# Nanobody loops against a helical face of TnpV

The target is the TnpV protein of a Clostridiaceae bacterium, possibly a single domain of it: MKTLFEESDGTYKTQNNYLISDLVLSTETELSLGKYAMIHRAYLEQHKRIVDNNLLASGKLDEYLYEIEQTALVKLKNITKQIAIKQGVTELLKVKDQIQWVRLINNIKNQAEEIIFSELIYK

The starting binder is a 124-residue nanobody: QVQLQESGGGLVQTGGSLRLSCKASGRISNLFRMAWSRQAPGKQREFVASINWALSTTYYSGSVKGRFTVSRDNAKETVYLQMNDLKPEDSAVYYCAATSGYSFGENIEDYEYWGRGTQVTVSS

This is the structural model for those sequences.
């Protein structure tokens, strides 16, 4: 009984922090262990096993995956901004035609994400 | 596709300071990390410091932590290594390196691009 409750209490505290933090963070694009980290880890497991094993053995895997996630989020923001400037998608357009602005920005974010996958995540 | 150009090496007395520069050019928008390594005569090349290109987070080897600082100048696409409290054992050829692929920072085998090096000599 002590073992089950201690495991549940420890697991609940970790699960509770994970669940609450994940819910709060999943409504934002700045998740610490979000989409990009998870996809990259799967790639390492399938295609870069030596790298994955070295990160596991050194105890640095979580720190590395956090860095990958944060790098992807910063690159997404910067690449989206650069493409938007190049294509003339401005805050002025947002005021004049918000529906078209949203449509264009979403397309640009998809373009930026494709670049992030090819340049960072699937390497 | 990425070229790295080091500068700032030279002769300095023990306890002195020196700042190395590494200018990156070419296809630098997709860089993941840049690093400094060094090689003394008769020794293997060793990691010194690295910086994440997008986040500017830094990592240091134990032998230089607290004395060396790596930083990035966004406007010039340049990475610096500020070396303070220099010791004779810091004498080496210092190399700038970069990668667009995976790297945690300490494994020099992960770096795709290398500069030609700059000599740092610390006299007694």
């Amino acid at each position: 009984m002590k073992t089950l409750f201690e495991e549940s209490d420890g697991t609940y505290k970790t699960q509770n922090n994970y669940l609450i933090s994940d819910l709060v963070l999943s409504t934002e694009t700045e998740l610490s262990l979000g989409k990009y980290a998870m996809i990259h880890r799967a790639y390492l497991e399938q295609h870069k096993r030596i790298v994955d094993n070295n990160l596991l053995a050194s105890g640095k895997l979580d720190e590395y995956l956090y860095e990958i996630e944060q790098t992807a989020l910063v690159k997404l923001k910067n690449i989206t901004k650069q493409i938007a400037i190049k294509q003339g998608v401005t805050e002025l357009l947002k005021v004049k035609d918000q529906i078209q602005w949203v449509r264009l920005i979403n397309n640009i974010k998809n373009q930026a994400e494709e670049i992030i996958f090819s340049e960072l995540i699937y390497k | 596709q990425v070229q790295l150009q080091e500068s700032g090496g030279g002769l300095v007395q023990t306890g002195g300071s020196l700042r190395l520069s590494c200018k990156a050019s070419g296809r630098i928008s997709n860089l993941f990390r840049m690093a400094w390594s060094r090689q003394a005569p008769g020794k293997q090349r060793e990691f010194v410091a690295s910086i994440n290109w997008a986040l500017s987070t830094t990592y240091y080897s134990g032998s230089v932590k607290g004395r060396f600082t790596v930083s990035r100048d966004n406007a010039k696409e340049t990475v610096y290594l500020q070396m303070n409290d220099l010791k004779p054992e810091d004498s080496a050829v210092y190399y700038c390196a970069a990668t667009s692929g995976y790297s945690f920072g300490e494994n020099i085998e992960d770096y795709e691009y290398w500069g030609r090096g700059t000599q740092v000599t610390v006299s007694s």

The site is mostly helical. The nanobody's CDR1 and CDR2 loops lie over target Glu67 and Thr71, while CDR3 reaches target Lys60, Tyr64 and Lys123. Numbering runs sequentially along each chain, without an antibody scheme.

Nothing here is measured: the structures are models, and every effect on binding is a computed judgement of the modelled interface. Each variant is built on and compared with the template, the best design so far. Mutations are always in the binder.

## The CDR2 and CDR3 contacts

Ser100→Ala/Tyr102→Trp changes a serine that hydrogen-bonds to target Lys123 and a tyrosine resting on target Val51 and Tyr64. The pair is predicted to be harmful, and no reliable pose emerges. Alanine lacks the hydroxyl and tryptophan may be too large; either could be responsible.

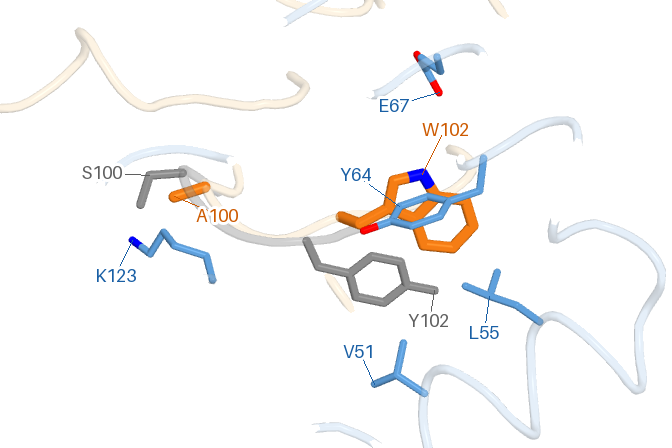
Tyr102→Trp and Ser100→Ala near target Val51, Tyr64 and Lys123, with old side chains gray, new ones orange and target residues blue. Each close-up shows one of several predicted models, with close polar atoms joined by dashes; the discussion ignores those that don't recur across predictions.

In Leu55→Tyr/Tyr59→Arg/Ser100→Val, the leucine lies against target Gln70, Thr71 and Val74, the tyrosine grazes target Glu63 and Glu67, and the serine bonds to Lys123. The variant is predicted to be very harmful. Its placement is uncertain, though a crowded ring at 55 and the missing hydroxyl at 100 are plausible causes.

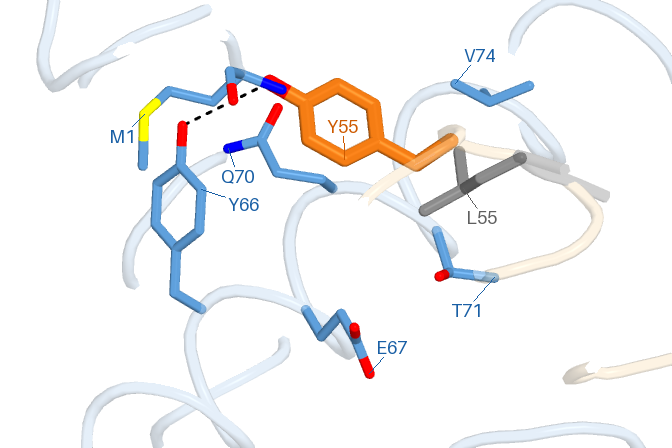
Leu55→Tyr beside target Gln70, Thr71 and Val74.

Ser100→Gln/Gly101→Glu/Ser103→Trp replaces the Lys123 partner and two residues that only brush the target, at Lys123 and Tyr64 respectively. The prediction is strongly harmful, with no dependable docking. Three larger side chains, one replacing a flexible glycine, may distort CDR3.

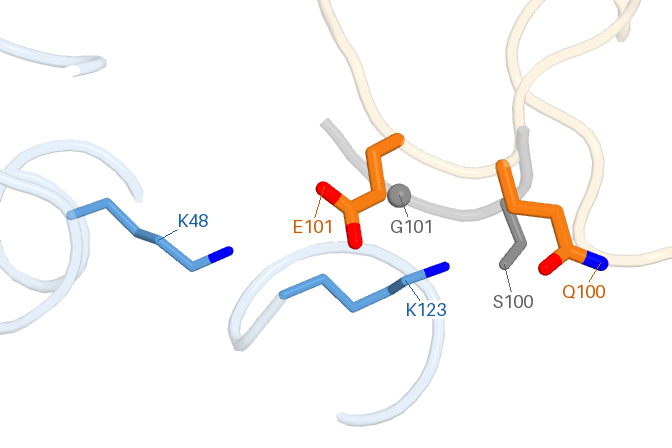
Ser100→Gln and Gly101→Glu near target Lys48 and Lys123.

Ser29→Asn/Tyr102→Phe alters a CDR1 serine at the edge of target Lys75 and the ring on target Val51 and Tyr64. These modest changes are predicted to be harmful. The complex is too uncertain to show why.

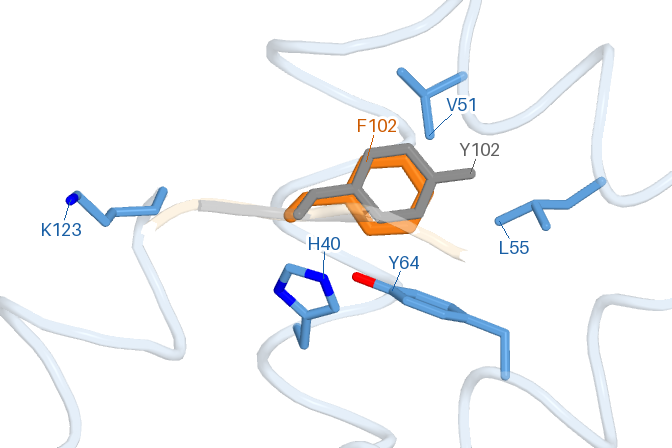
Tyr102→Phe among target His40, Val51 and Tyr64.

Ala54→Pro/Glu112→Tyr involves an alanine in faint contact with target Thr71, Val74 and Lys75, and a glutamate with no lasting partner. It is predicted to be very harmful, and the binder finds no convincing position. Proline may force an unsuitable bend on CDR2, although the tyrosine could also contribute.

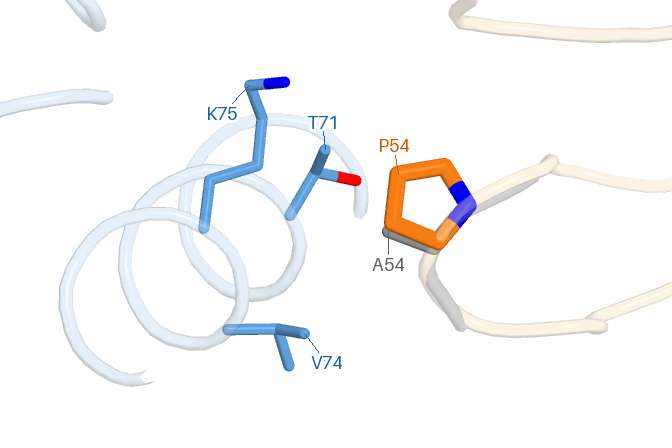
Ala54→Pro next to target Thr71, Val74 and Lys75.

Asn52→Trp/Glu106→Thr exchanges an asparagine hydrogen-bonded to target Glu67 and Thr71, and a glutamate salt-bridged to target Lys60. A strongly harmful effect is predicted, without a trustworthy pose. Two separate polar anchors are probably lost together.

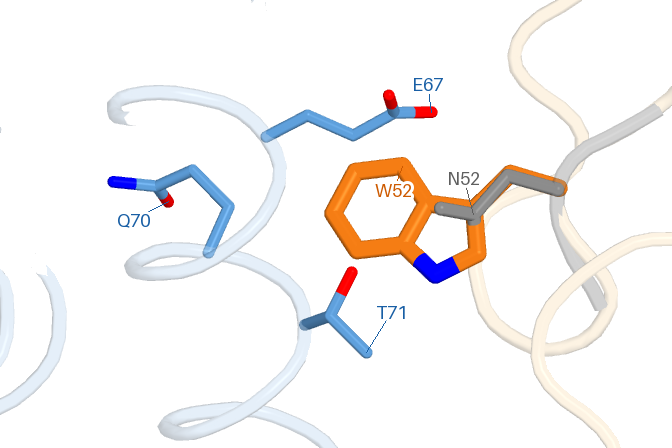
Asn52→Trp overlaid on the template's pose, near target Glu67, Gln70 and Thr71.

Ala54→Asp/Leu55→Glu/Tyr59→Arg puts charges at two lightly touching positions and at the leucine covering target Gln70, Thr71 and Val74. The set is predicted to be very harmful and leaves the pose unresolved. Glutamate at 55 would trade nonpolar packing for a charge near target Glu67, a possible source of repulsion.

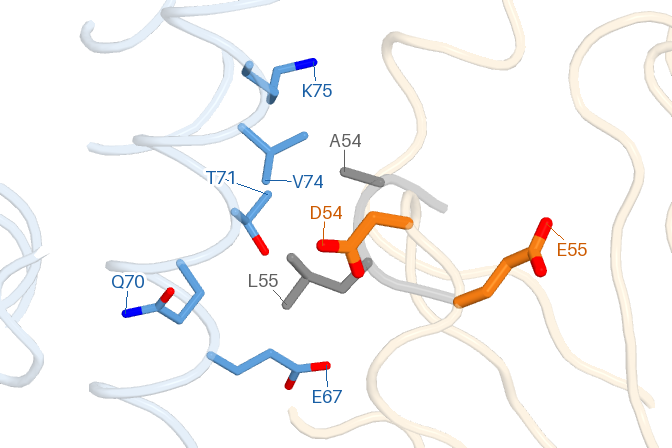
Leu55→Glu and Ala54→Asp overlaid on the template's pose, beside target Glu67, Thr71, Val74 and Lys75.

## CDR1 and the adjoining loops

Phe32→Trp/Arg33→Ser acts at the centre, where the phenylalanine sits against target Tyr64, Glu67, Ile68, Thr71 and Leu120 and the arginine pairs with Glu67. It is predicted to be severely harmful, and no credible complex forms. Tryptophan may overfill the space, while serine is probably too short to reach Glu67.

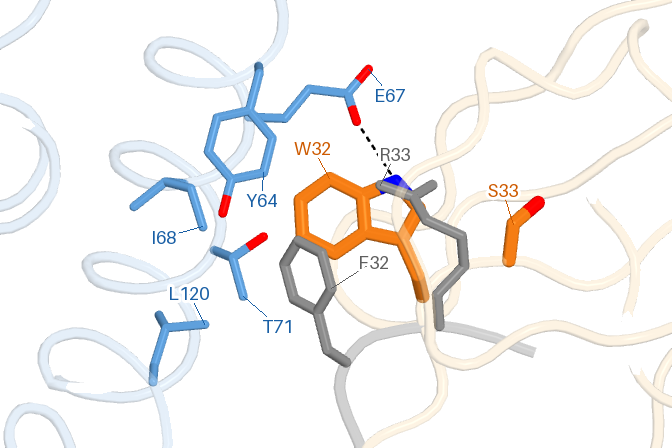
Phe32→Trp and Arg33→Ser among target Tyr64, Glu67, Ile68, Thr71 and Leu120.

Arg27→His/Ala54→Asp changes an arginine with no stable contact and the alanine skimming target Thr71, Val74 and Lys75. The pair is predicted to be helpful and becomes the template. Asp54 settles against all three and forms a salt bridge with Lys75, which also gains a hydrogen bond from the backbone of binder Leu31. His27 has no steady partner, so the charge pair is the likelier cause. Aspartate's earlier poor showing may reflect its companion mutations.

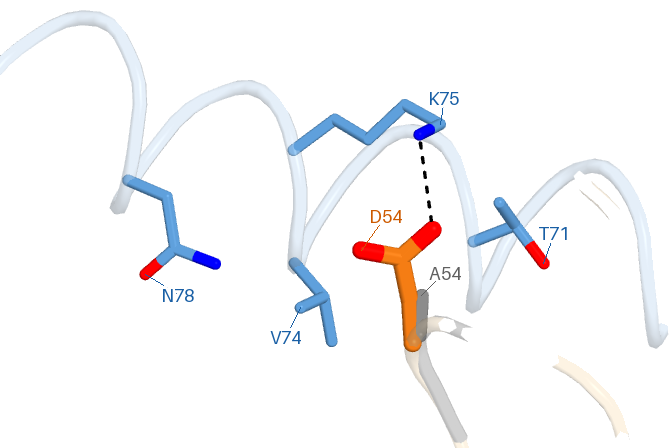
Ala54→Asp with the old binder overlaid on the new pose, near target Thr71, Val74, Lys75 and Asn78.

Ser29→Ala/Arg33→Gln replaces the serine bordering target Lys75 and the arginine paired with target Glu67. It is predicted to be very harmful, with the binder's position in doubt. Neutral glutamine cannot keep the salt bridge, which may matter more than the peripheral serine.

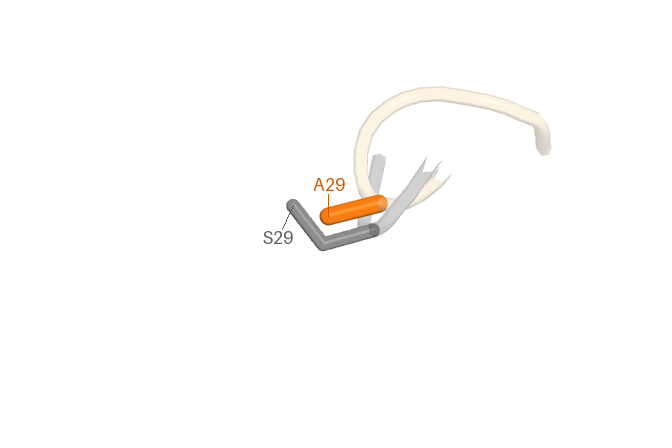
Ser29→Ala overlaid on the template's pose, with no target residue close enough to draw.

For Leu31→Ile/Leu55→Arg/Thr57→Pro, the old residues supply the backbone bond to target Lys75, packing on target Gln70 and Thr71, and a glancing contact with Glu67. The predicted effect is strongly harmful, and no clear pose remains. A long charged side chain and a proline in CDR2 look more disruptive than the isoleucine.

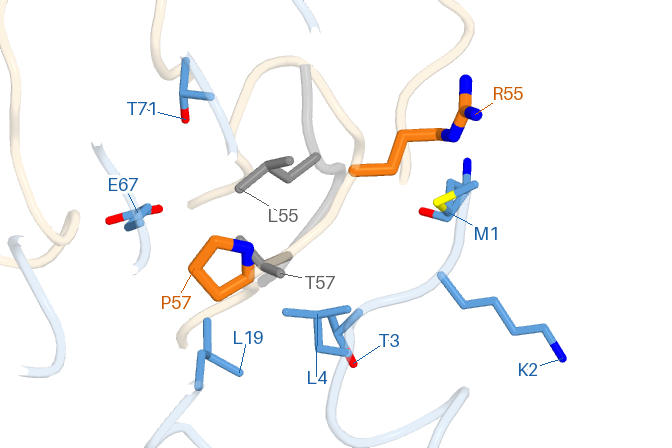
Leu55→Arg and Thr57→Pro overlaid on the template's pose, near target Leu4, Glu67 and Thr71.

Ser29→Thr/Thr58→Val/Ser100→Gly changes two residues with little or no contact and the serine now holding target Lys123 through both side chain and backbone. It is predicted to be very harmful and docks unreliably. Glycine removes the hydroxyl and may loosen CDR3.

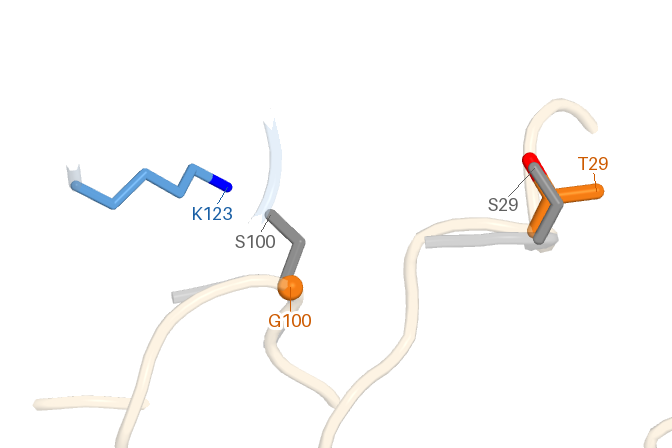
Ser100→Gly and Ser29→Thr overlaid on the template's pose, with target Lys123.

Leu31→His/Leu55→Phe swaps the leucine whose backbone bonds to target Lys75 and the one lying on target Gln70 and Thr71. The result is predicted to be highly harmful, with no settled arrangement. Rigid rings may fit these positions less well than branched aliphatic chains.

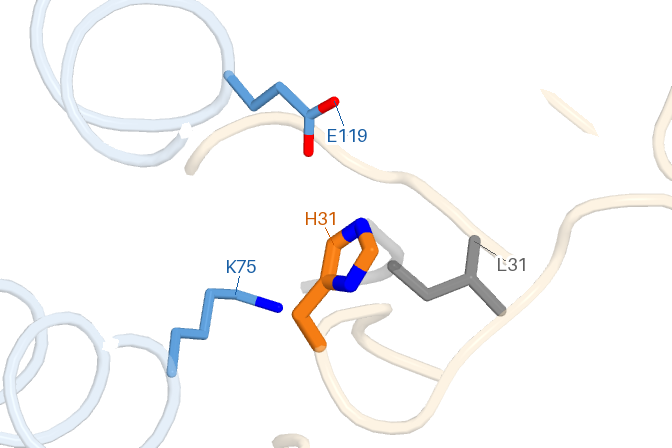
Leu31→His overlaid on the template's pose, near target Lys75 and Glu119.

## Around target Tyr64 and Glu119

Phe32→Tyr/Tyr102→Ala alters the ring on target Glu67, Ile68, Thr71 and Leu120 and the ring on target Val51 and Tyr64. This variant is predicted to be helpful and is the new template. Tyr32 keeps the packing and adds a hydrogen bond to Glu67, while binder Asn52 loses its own. Ala102 meets Tyr64 and Ile68, and binder Tyr59 leans on target Glu63. The added hydroxyl and a closer fit at 102 could both contribute.

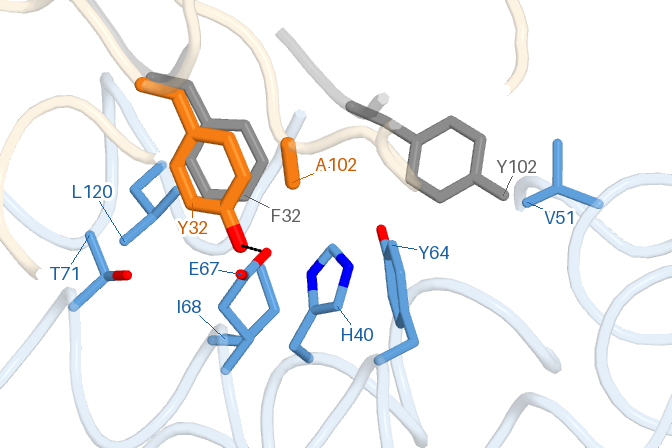
Phe32→Tyr and Tyr102→Ala among target Val51, Tyr64, Glu67, Ile68 and Leu120.

Asn30→Ser/Leu31→Ile/Phe104→Met replaces an asparagine hydrogen-bonded to target Glu119, the leucine backbone-bonded to target Lys75, and a ring against target Lys60 and Tyr64. The combination is predicted to be helpful, and all three mutations carry forward. Ser30 makes only slight contact, but binder His27 now bonds to and rests on Glu119, and the backbones of binder Ser29 and Ile31 both hold Lys75. Met104 lies on target Glu63 and Tyr64, while Tyr59 stops packing on Glu63. A better-seated CDR1 may explain the gain.

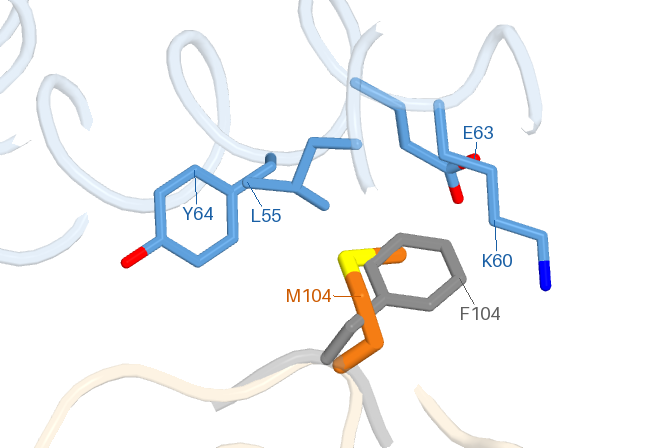
Phe104→Met beside target Leu55, Lys60, Glu63 and Tyr64.

Ile28→Thr/Ser29→Arg/Tyr59→His covers an isoleucine without steady contact, the serine backbone-bonded to target Lys75, and a tyrosine now hydrogen-bonded to target Glu63. It is predicted to be helpful and takes over as the template. Arg29 retains the backbone bond, lies across target Ile115 and salt-bridges to Glu119. Thr28 stays unengaged and His59 only skims Glu63. The arginine is thus the likely contributor, with a reach and charge that asparagine, alanine and threonine lack.

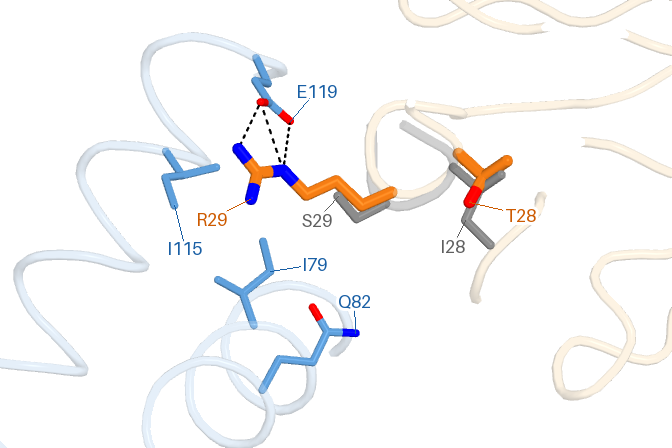
Ser29→Arg and Ile28→Thr near target Ile79, Ile115 and Glu119.

## Around target Glu67

Tyr32→His/Leu55→Gln/Glu106→Gly changes the central ring bonded to target Glu67, the leucine on target Glu67, Gln70 and Thr71, and the salt bridge to target Lys60. It is predicted to be very harmful. His32 keeps only target Leu120, Gln55 loses Glu67, Gly106 has no stable partner, and binder Ala102 leaves target Ile68. The cost probably comes from several losses at once.

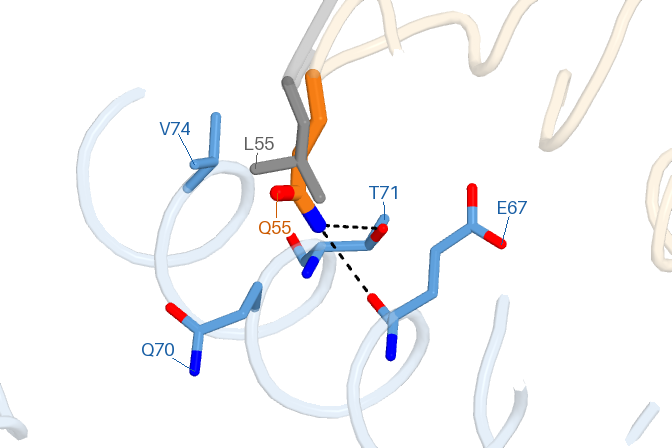
Leu55→Gln beside target Glu67, Gln70, Thr71 and Val74.

Arg33→Tyr/Thr57→Ser replaces two partners of target Glu67, one salt-bridged and one hydrogen-bonded. The pair is predicted to be harmless but no improvement, so the template stays. Both new residues hydrogen-bond to Glu67, and Tyr33 also packs against it. Binder Asn52 regains its bond there, while binder Tyr32 and Leu55 lose hold of it; Met104 adds contact with target Leu55 and Lys60. These exchanges seem to cancel, suggesting that a charge at 33 is not essential.

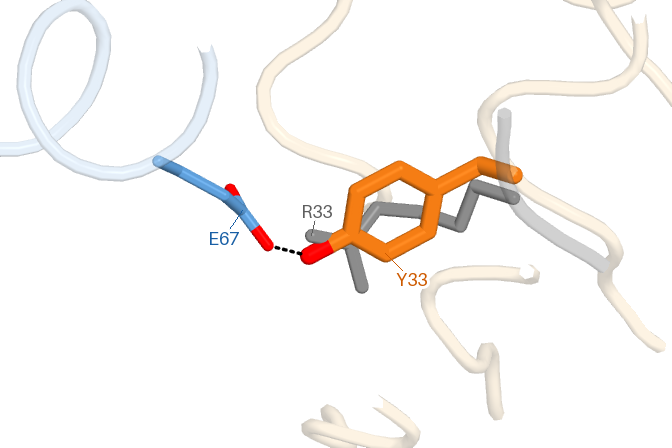
Arg33→Tyr next to target Glu67.

## The interface as a whole

The best design carries Arg27→His/Ile28→Thr/Ser29→Arg/Asn30→Ser/Leu31→Ile/Phe32→Tyr/Ala54→Asp/Tyr59→His/Tyr102→Ala/Phe104→Met. It has a confidently modelled interface and is predicted to bind far better than the start.

Its sequence is: QVQLQESGGGLVQTGGSLRLSCKASGHTRSIYRMAWSRQAPGKQREFVASINWDLSTTHYSGSVKGRFTVSRDNAKETVYLQMNDLKPEDSAVYYCAATSGASMGENIEDYEYWGRGTQVTVSS

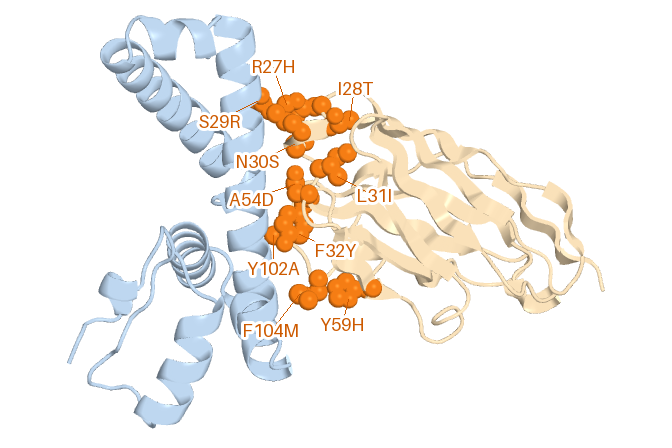
The whole final complex, with the target pale blue, the binder pale orange and side chains that differ from the start as orange spheres.

The predictions favor surrounding target Glu67 with polar partners: a tyrosine at binder position 32 that also covers target Ile68, Thr71 and Leu120, arginine or tyrosine at 33, and a small hydroxyl side chain at 57. They favor complementary charges nearby, with binder Asp54 on target Lys75, Arg29 on Glu119 and Glu106 on Lys60. CDR1 backbone bonds to Lys75, and hydrogen bonds from binder His27, Asn52 and Ser100 to target Glu119, Thr71 and Lys123, complete the polar network. For packing, the models prefer leucine at 55, and alanine at 102 with methionine at 104 against target Tyr64.

They disfavor variants that replace binder Leu55, Ser100 or Glu106, put proline in CDR2, introduce tryptophan at the interface, or leave serine or glutamine at 33. Every mutation appears alongside others, so these position-by-position preferences remain inferences.